Side-chain variants of a minibinder against a Poribacteria DUF4367 protein

The site on this DUF4367 domain-containing protein, from a Poribacteria bacterium, posed a problem of mixed chemistry: arginines and polar groups lay among aromatic and aliphatic side chains, spread over strands, loops and helices. A binder had to cover the nonpolar surface while compensating polar groups for the water they lost. All structures and outcomes described here were computed, and remain plausible predictions that no measurement has verified.

Target sequence: MFIMNITLESIRLTVTDLSAYSARLSSTQELYSPTAPAKPIAQFGWRDRWWLNNAPASQVVLNYWFFQSADEAYTAADEGRARLSPRTISKFGGHESIYQPVSTDQVTLGDSVWQAGANWLFVRDTVVVLVAEIGGQVSDEITLDIARKILDKIENVLQ

Starting sequence of the 90-residue minibinder: MTEEERIKQYKEIFVEQAKIIIVLAKRDGDEDQARYVESLKKNAEEHPEKLLTEEGKIARKFIRSEYEDERINYLFEGGTEEDFEALKNQ

Modelled complex:
């Protein structure tokens, strides 16, 4: 018996998963080269950009990062969140862009969860996921539902 | 601060952020995104007073949120804020 690693293919949302939102995949991108100075270094990163309701002003961007260990995944999420400059956010008046920890007793979304408005950053096992709302047209109820669909796929792999 | 000064400030921030978004969208080969943001940038340059309208609020929310998402990813991957801001000069 071997232990399966969580892969992009095993957890990536599809148009079927998002059919309730009339979603279309507008672009995909491999994230950040391994030669970047980032620490800790993700083994792999991927971004899917979705238009909801066929509207370019209503987007949800799904970012997936894969790490060698759960400790590295947590460290990357915590340090990545902490690097968001309060001065830059304050200059633009956007305190909602600061990711605040959320109790897992109140929001079941992985091992560690942070929220900034309708954006969700969470860690489950070796995976970091960022669900980002673009445009102000998508509610945090919808983005949480989308985040939970990804979590459900991760949980299915980890069974 | 006057309304005219506020509109000028909104335009400057909007256009600078849009420049960065366009650079990154083009690097990613996302032509639909690049074209959309270029149209928003052009409209803000030509009609900055429209940034205070309901349509303008939607555009400002889009640009700010896309900019912040790109900035978050850049910093999360270990880049610096200075290098990110310099992308507008590409």
């Amino acid at each position: 018996m071997f232990i399966m690693n969580i892969t992009l293919e095993s957890i990536r949302l599809t148009v079927t998963d998002l059919s309730a939102y009339s979603a279309r995949l507008s672009s995909t991108q491999e994230l950040y080269s391994p030669t970047a100075p980032a620490k800790p270094i993700a083994q792999f990163g991927w971004r899917d950009r979705w238009w909801l309701n066929n509207a370019p002003a209503s987007q949800v961007v799904l970012n997936y990062w894969f790490f060698q260990s759960a400790d590295e995944a947590y460290t990357a999420a915590d340090e990545g969140r902490a690097r968001l400059s309060p001065r830059t956010i304050s200059k633009f008046g956007g305190h909602e862009s600061i990711y605040q920890p959320v109790s897992t007793d109140q929001v079941t979304l992985g091992d560690s969860v942070w929220q900034a408005g309708a954006n969700w950053l969470f860690v489950r096992d070796t995976v970091v996921v960022l669900v980002a709302e673009i445009g102000g047209q998508v509610s945090d109820e919808i983005t949480l539902d989308i985040a939970r669909k990804i979590l459900d796929k991760i949980e299915n792999v980890l069974q | 601060m006057t309304e005219e000064e506020r509109i000028k400030q909104y335009k400057e921030i909007f256009v600078e952020q849009a420049k960065i978004i366009i650079v990154l969208a083009k690097r990613d080969g996302d032509e639909d995104q690049a074209r959309y943001v270029e149209s928003l940038k052009k409209n803000a340059e030509e009609h900055p007073e429209k940034l205070l309208t309901e349509e303008g609020k939607i555009a400002r929310k889009f640009i700010r949120s896309e900019y912040e998402d790109e900035r978050i990813n850049y910093l999360f991957e270990g880049g610096t804020e200075e290098d990110f801001e310099a992308l507008k000069n590409q």

Each step changed the binder and was compared with the baseline, meaning the best design up to that point.

Step 1, p.Arg64Ala in helix 4, was predicted to be neutral. The arginine had only grazed target Phe92, and alanine made no lasting contact, suggesting that the long cationic side chain contributed little. The starting design remained the baseline.

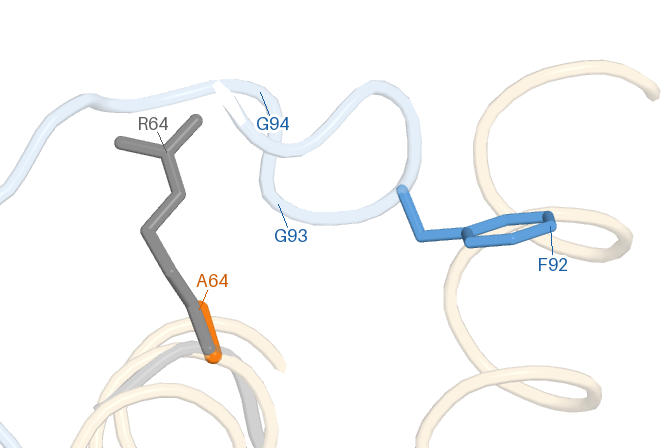
The p.Arg64Ala change, with the old side chain in gray, the new one in orange, and target Phe92, Gly93 and Gly94 in blue. These views use one predicted model apiece and draw its polar contacts as dashes; only those that persist from model to model count as bonds in the text.

Step 2, p.Ile58Lys + p.Arg64Asp + p.Glu77Asn, all in helix 4, was predicted to be advantageous. Lys58, like the isoleucine, only skimmed target Gly135 and Gln137, whereas Asp64 settled against target Phe92. Asn77 kept only slight contacts where glutamate had rested on target Tyr32 and hydrogen-bonded to target Trp65. In helix 1, binder Tyr10, Ile13 and Phe14 gained contacts with the target's Lys91–Phe92 loop. A closer fit around that loop may explain the gain, although no single change could be credited. All three were carried forward.

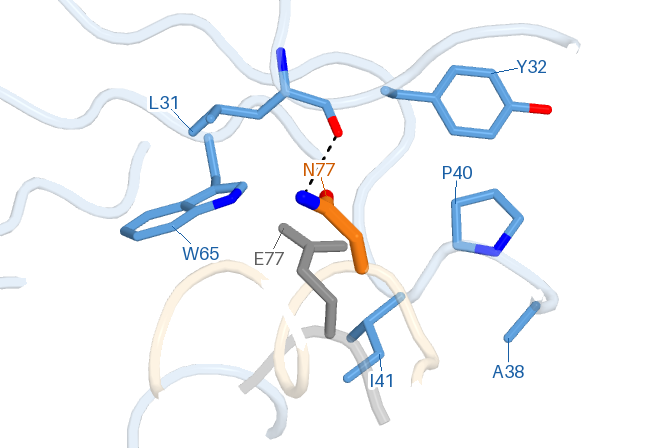
The p.Glu77Asn change beside target Leu31, Tyr32, Ala38 and Trp65.

In step 3, p.Ser65Val in helix 4 was predicted to weaken binding greatly. Serine had lain against target Ile134 while hydrogen-bonding to the backbone of target Gly135. Valine kept the nonpolar contact but had no hydroxyl for the bond. The binder also shifted on the target, and its Glu70 lost a salt bridge to target Arg47. The small polar side chain probably helped hold the helix in register, and serine was retained.

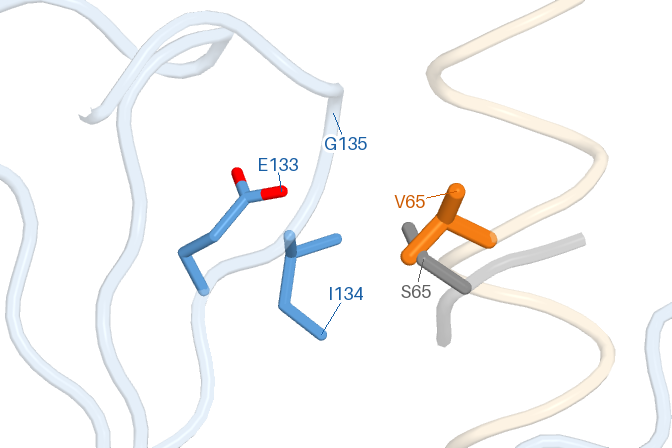
The p.Ser65Val change with target Glu133, Ile134 and Gly135.

Step 4 introduced p.Tyr10Glu in helix 1, which was predicted to be tolerated. Glutamate still lay against target Phe92 but lacked the tyrosine's hydrogen bond to its backbone. Binder Ile13 and Phe14 lost their contacts with that loop, while binder Arg6 reached target Phe92 and binder Tyr67 and Arg71 met target Arg87. These exchanges may have balanced, and the baseline stood.

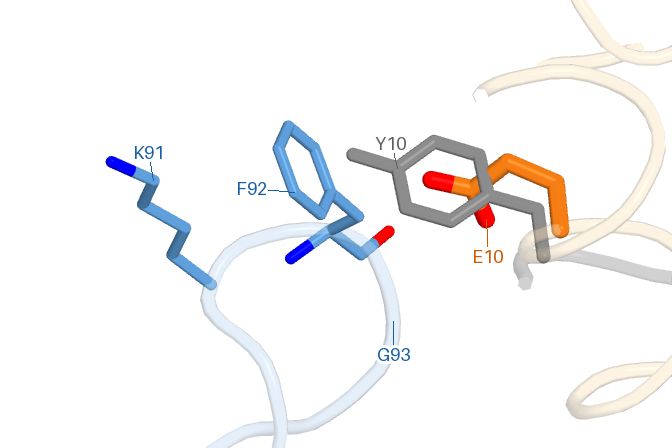
The p.Tyr10Glu change near target Lys91, Phe92 and Gly93.

For step 5, p.Asp30Asn + p.Arg60Met + p.Glu81Arg, the predicted effect was negative. In the loop after helix 1, Asn30 preserved the hydrogen bond to target Ser27 but, being uncharged, gave up the salt bridge to target Arg49. Met60 in helix 4 touched target Phe92 as arginine had, and Arg81 in helix 5 made new hydrogen bonds to the backbone of target Arg83, Leu84 and Ser85. The lost charge pair was a likely cause, though it was not tested alone. None of the changes was kept.

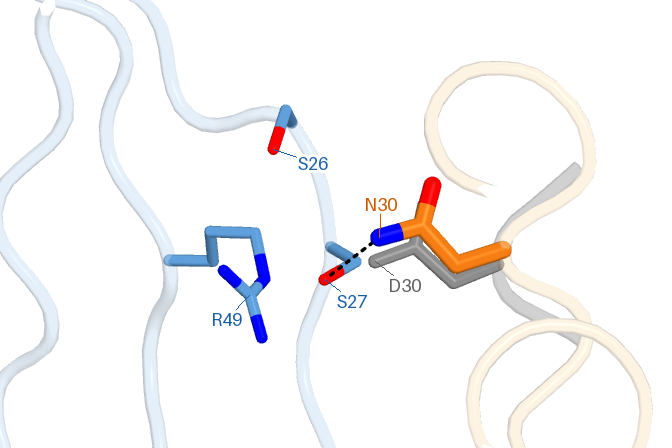
The p.Asp30Asn change with target Ser26, Ser27 and Arg49.

Step 6, p.Glu81Ser, was predicted to be neutral. Neither side chain held a stable contact with the target from this helix 5 position, so there was apparently little to lose. Glutamate stayed in the baseline.

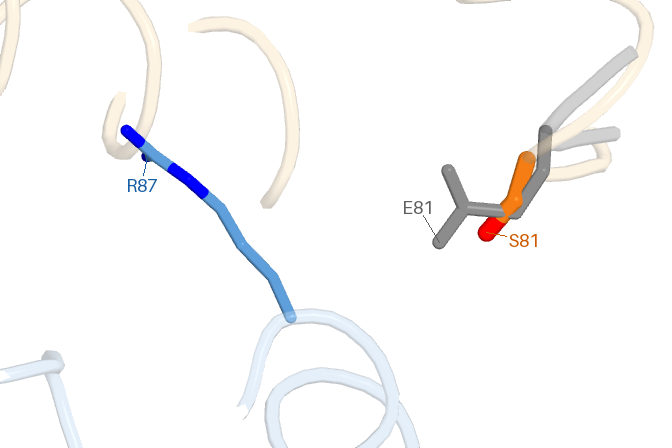
The p.Glu81Ser change and target Arg87.

In step 7, p.Ile72Gly in helix 4 was predicted to strengthen binding. Isoleucine had nestled against target Leu84, Tyr99 and Leu130, whereas glycine only brushed target Arg83 and Leu84. Those local contacts did not explain the result, since removing a packed side chain and placing glycine in a helix are both usually costly. Elsewhere, binder Lys61 gained a salt bridge to target Glu96 and binder Glu68 met target Pro86, so the reduced bulk may have let the helix seat differently. Against this, binder Asp64 approached the like-charged target Glu96, and binder Leu75 lost a backbone hydrogen bond to target Arg83. This design became the baseline.

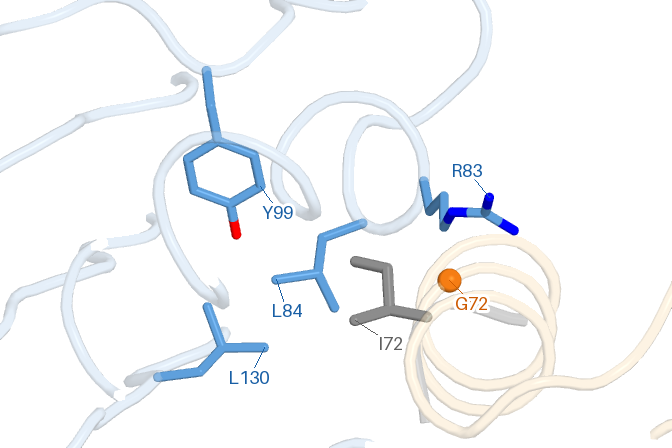
The p.Ile72Gly change among target Arg83, Leu84, Tyr99 and Leu130.

Step 8 restored a starting residue with p.Asn77Glu and was predicted to be tolerated. Both side chains hydrogen-bonded to target Trp65 in this background, and glutamate's added contacts with target Leu31 and Ser33 brought no evident benefit. Position 77 was therefore probably not the main source of the gain in step 2. Asparagine was retained.

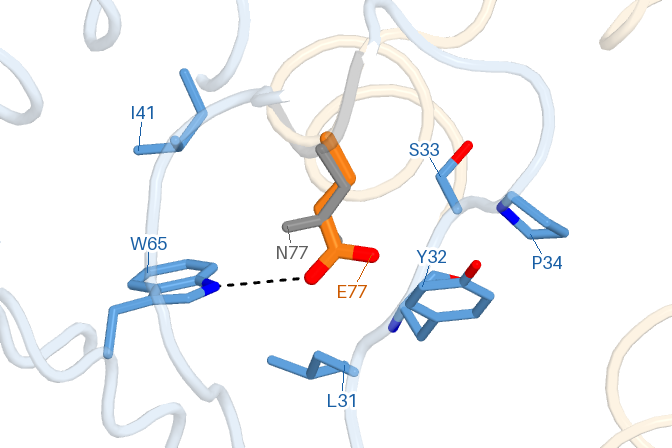
The p.Asn77Glu change beside target Leu31, Tyr32, Ser33 and Trp65.

The predicted effect of step 9, p.Gln17Glu in helix 1, was negligible. Glutamine had made only glancing contact with target Arg87, Lys91 and Phe92. Glutamate formed a salt bridge to that arginine, but binder Glu85 lost its bridge to target Lys91. One ion pair may simply have replaced another, and the change was not adopted.

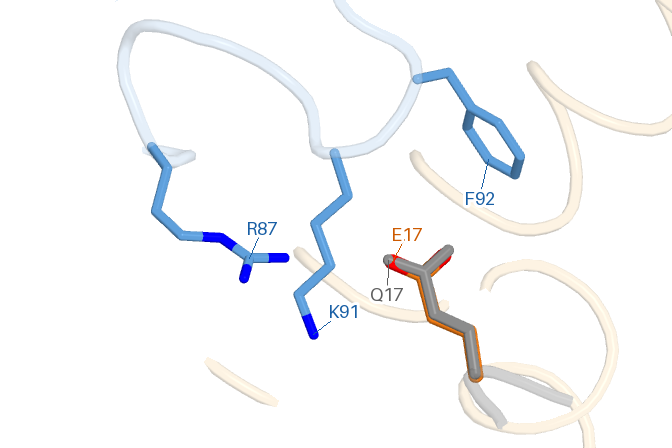
The p.Gln17Glu change with target Arg87, Lys91 and Phe92.

Step 10, p.Gln17Trp, was predicted to be neutral. The large indole rested on target Phe92, while salt bridges from binder Lys61 to target Glu96 and from binder Glu68 to target Arg87 disappeared. Since neither charge nor aromatic bulk altered the outcome, position 17 appeared peripheral, and it remained glutamine.

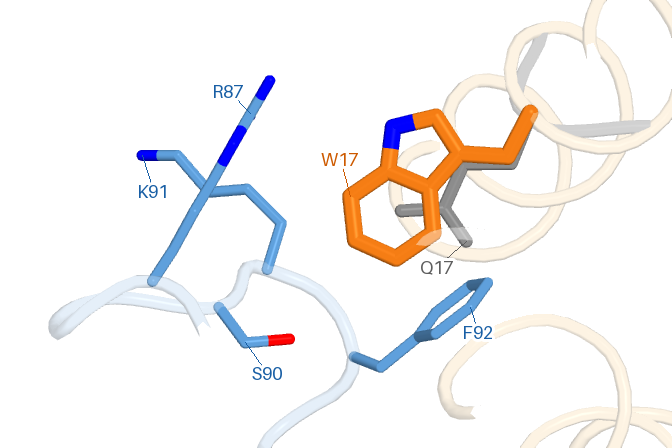
The p.Gln17Trp change near target Arg87, Ser90, Lys91 and Phe92.

Step 11 combined p.Tyr10Glu + p.Arg27Glu + p.Asp32Glu and was predicted to be tolerated. In helix 1, position 10 lost its contact with target Phe92, and position 27 its marginal one with target Tyr32. In helix 2, Glu32 reproduced the aspartate's salt bridge to target Arg24 and its contact with target Trp51. The two lost contacts seemed dispensable, and either acid appeared to suit position 32. The baseline was unchanged.

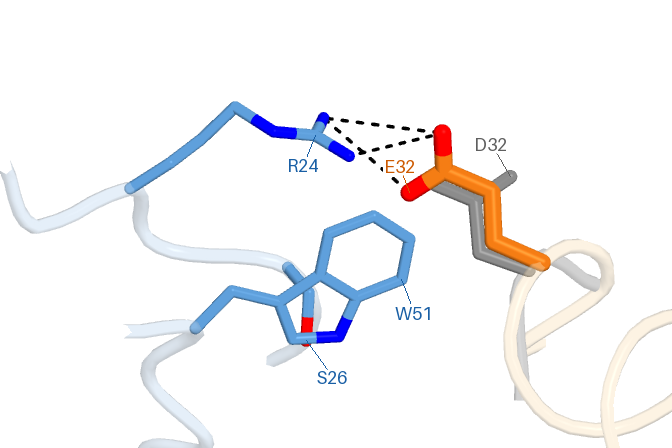
The p.Asp32Glu change with target Arg24, Ser26 and Trp51.

Step 12, p.Gln33Ser + p.Lys58His + p.Arg71Tyr, was predicted to be deleterious. Gln33 in helix 2 had lain along target Arg49 and hydrogen-bonded to target Gln59; the shorter serine bonded to target Trp51 instead. In helix 4, His58 gained a hydrogen bond to target Gln137, and Tyr71 exchanged a like-charge contact with target Arg87 for packing against target Pro86. The salt bridges of binder Lys61 and Glu68 were lost, but that had carried no net penalty in step 10. The shorter reach at position 33 was thus a plausible, unproven cause. The set was discarded.

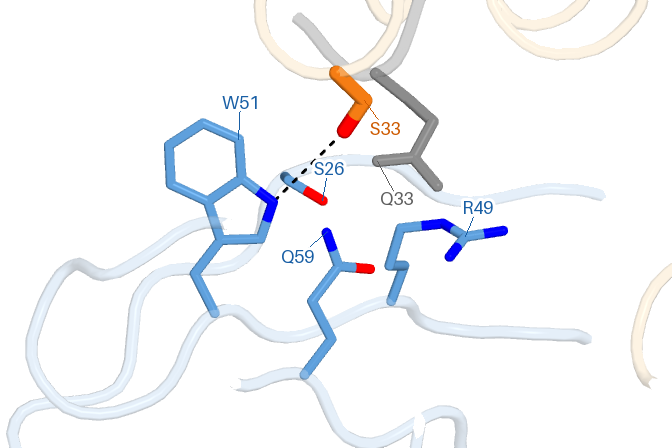
The p.Gln33Ser change among target Ser26, Arg49, Trp51 and Gln59.

For step 13, p.Phe62Tyr + p.Tyr74Phe + p.Leu75Asp in helix 4, the predicted effect was negative. Tyr62 stayed against target Gln59, Ile134 and Gly135 and added a hydrogen bond to the glutamine, but no longer reached target Ala57. Phe74 lost the tyrosine's contact with target Pro34. Asp75 lay against target Arg83, as leucine had, without forming a salt bridge. Replacing nonpolar contact with groups that are costly to dehydrate may have been responsible, although the three effects could not be separated. The baseline was kept.

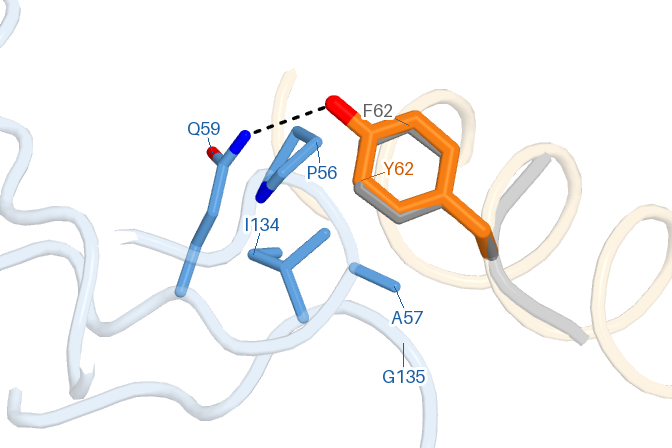
The p.Phe62Tyr change with target Pro56, Ala57, Gln59, Ile134 and Gly135.

In step 14, p.Arg60Leu in helix 4 was predicted to be neutral. Leucine leaned on target Phe92 just as arginine and methionine had, suggesting that this contact depended on hydrocarbon more than on charge. The salt bridges of binder Lys61 and Glu68 again vanished without apparent cost. Arginine remained in place.

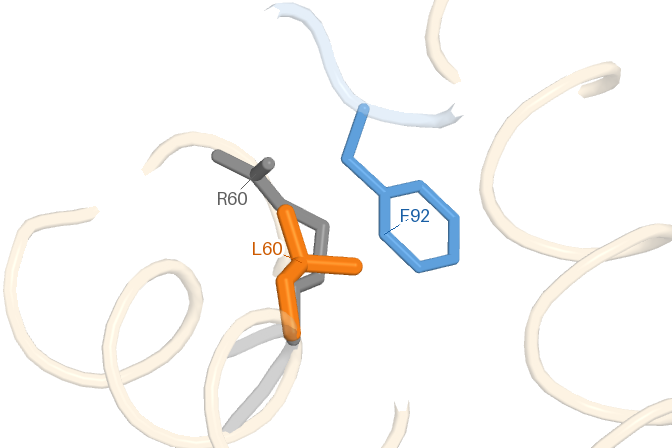
The p.Arg60Leu change beside target Phe92.

Step 15, p.Phe62Glu + p.Tyr74Ser + p.Phe76Trp in helix 4, was predicted to be severely damaging. Glu62 lost the ring's contacts with target Gln59 and Ile134, and Ser74 did not reach target Pro34. Trp76 still met target Trp65, Gly80 and Leu84, but no longer target Ile41 or Ala76. Binder Asp28 also lost its salt bridge to target Arg47. Disturbing both phenylalanine sites at once probably contributed to the large penalty, though no change was isolated. None was carried forward.

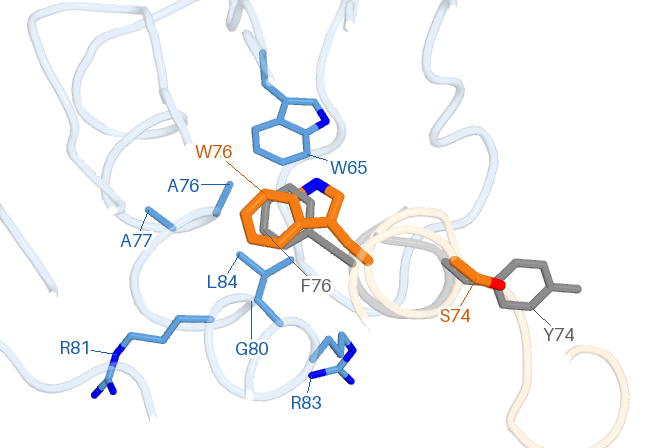
The p.Phe76Trp and p.Tyr74Ser changes near target Trp65, Ala76, Gly80, Arg83 and Leu84.

The best design was that of step 7, carrying p.Ile58Lys + p.Arg64Asp + p.Ile72Gly + p.Glu77Asn. It was predicted to be far better than the starting design, and its interface was modelled with confidence.

Its sequence was: MTEEERIKQYKEIFVEQAKIIIVLAKRDGDEDQARYVESLKKNAEEHPEKLLTEEGKKARKFIDSEYEDERGNYLFNGGTEEDFEALKNQ

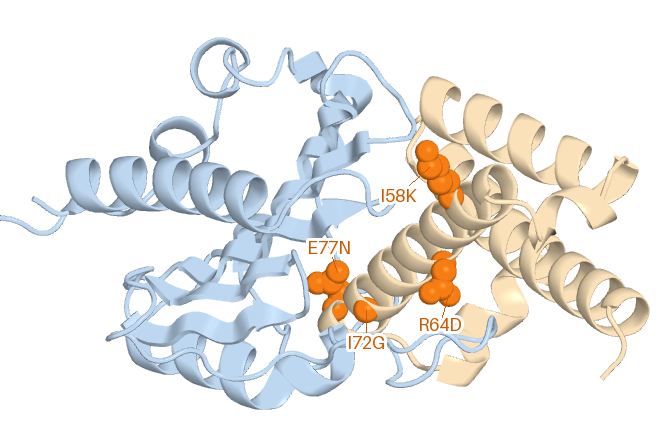
The whole final complex, with the target in pale blue, the binder in pale orange, and side chains differing from the start as orange spheres.

Overall, the predictions favored an interface carried by binder helix 4 and the segment from Asp28 to Gln33. Binder Asp28, Asp30, Glu66, Asp69 and Glu70 supplied acids for target Arg47 and Arg49, and either acid at position 32 served target Arg24. The favored helix had a small hydrogen-bonding serine at 65 and glycine in preference to isoleucine at 72, each supported by a single change. Combined changes pointed less directly to phenylalanines at 62 and 76, against target Ile134 and Trp65 respectively, and to glutamine at 33. Binder positions 10, 17, 60, 64 and 77 accepted alternatives. The predictions argued against valine at 65 and, more tentatively, against neutralizing Asp30, shortening Gln33 or making position 62 polar, and they did not reliably reward extra contacts at the rim of the site.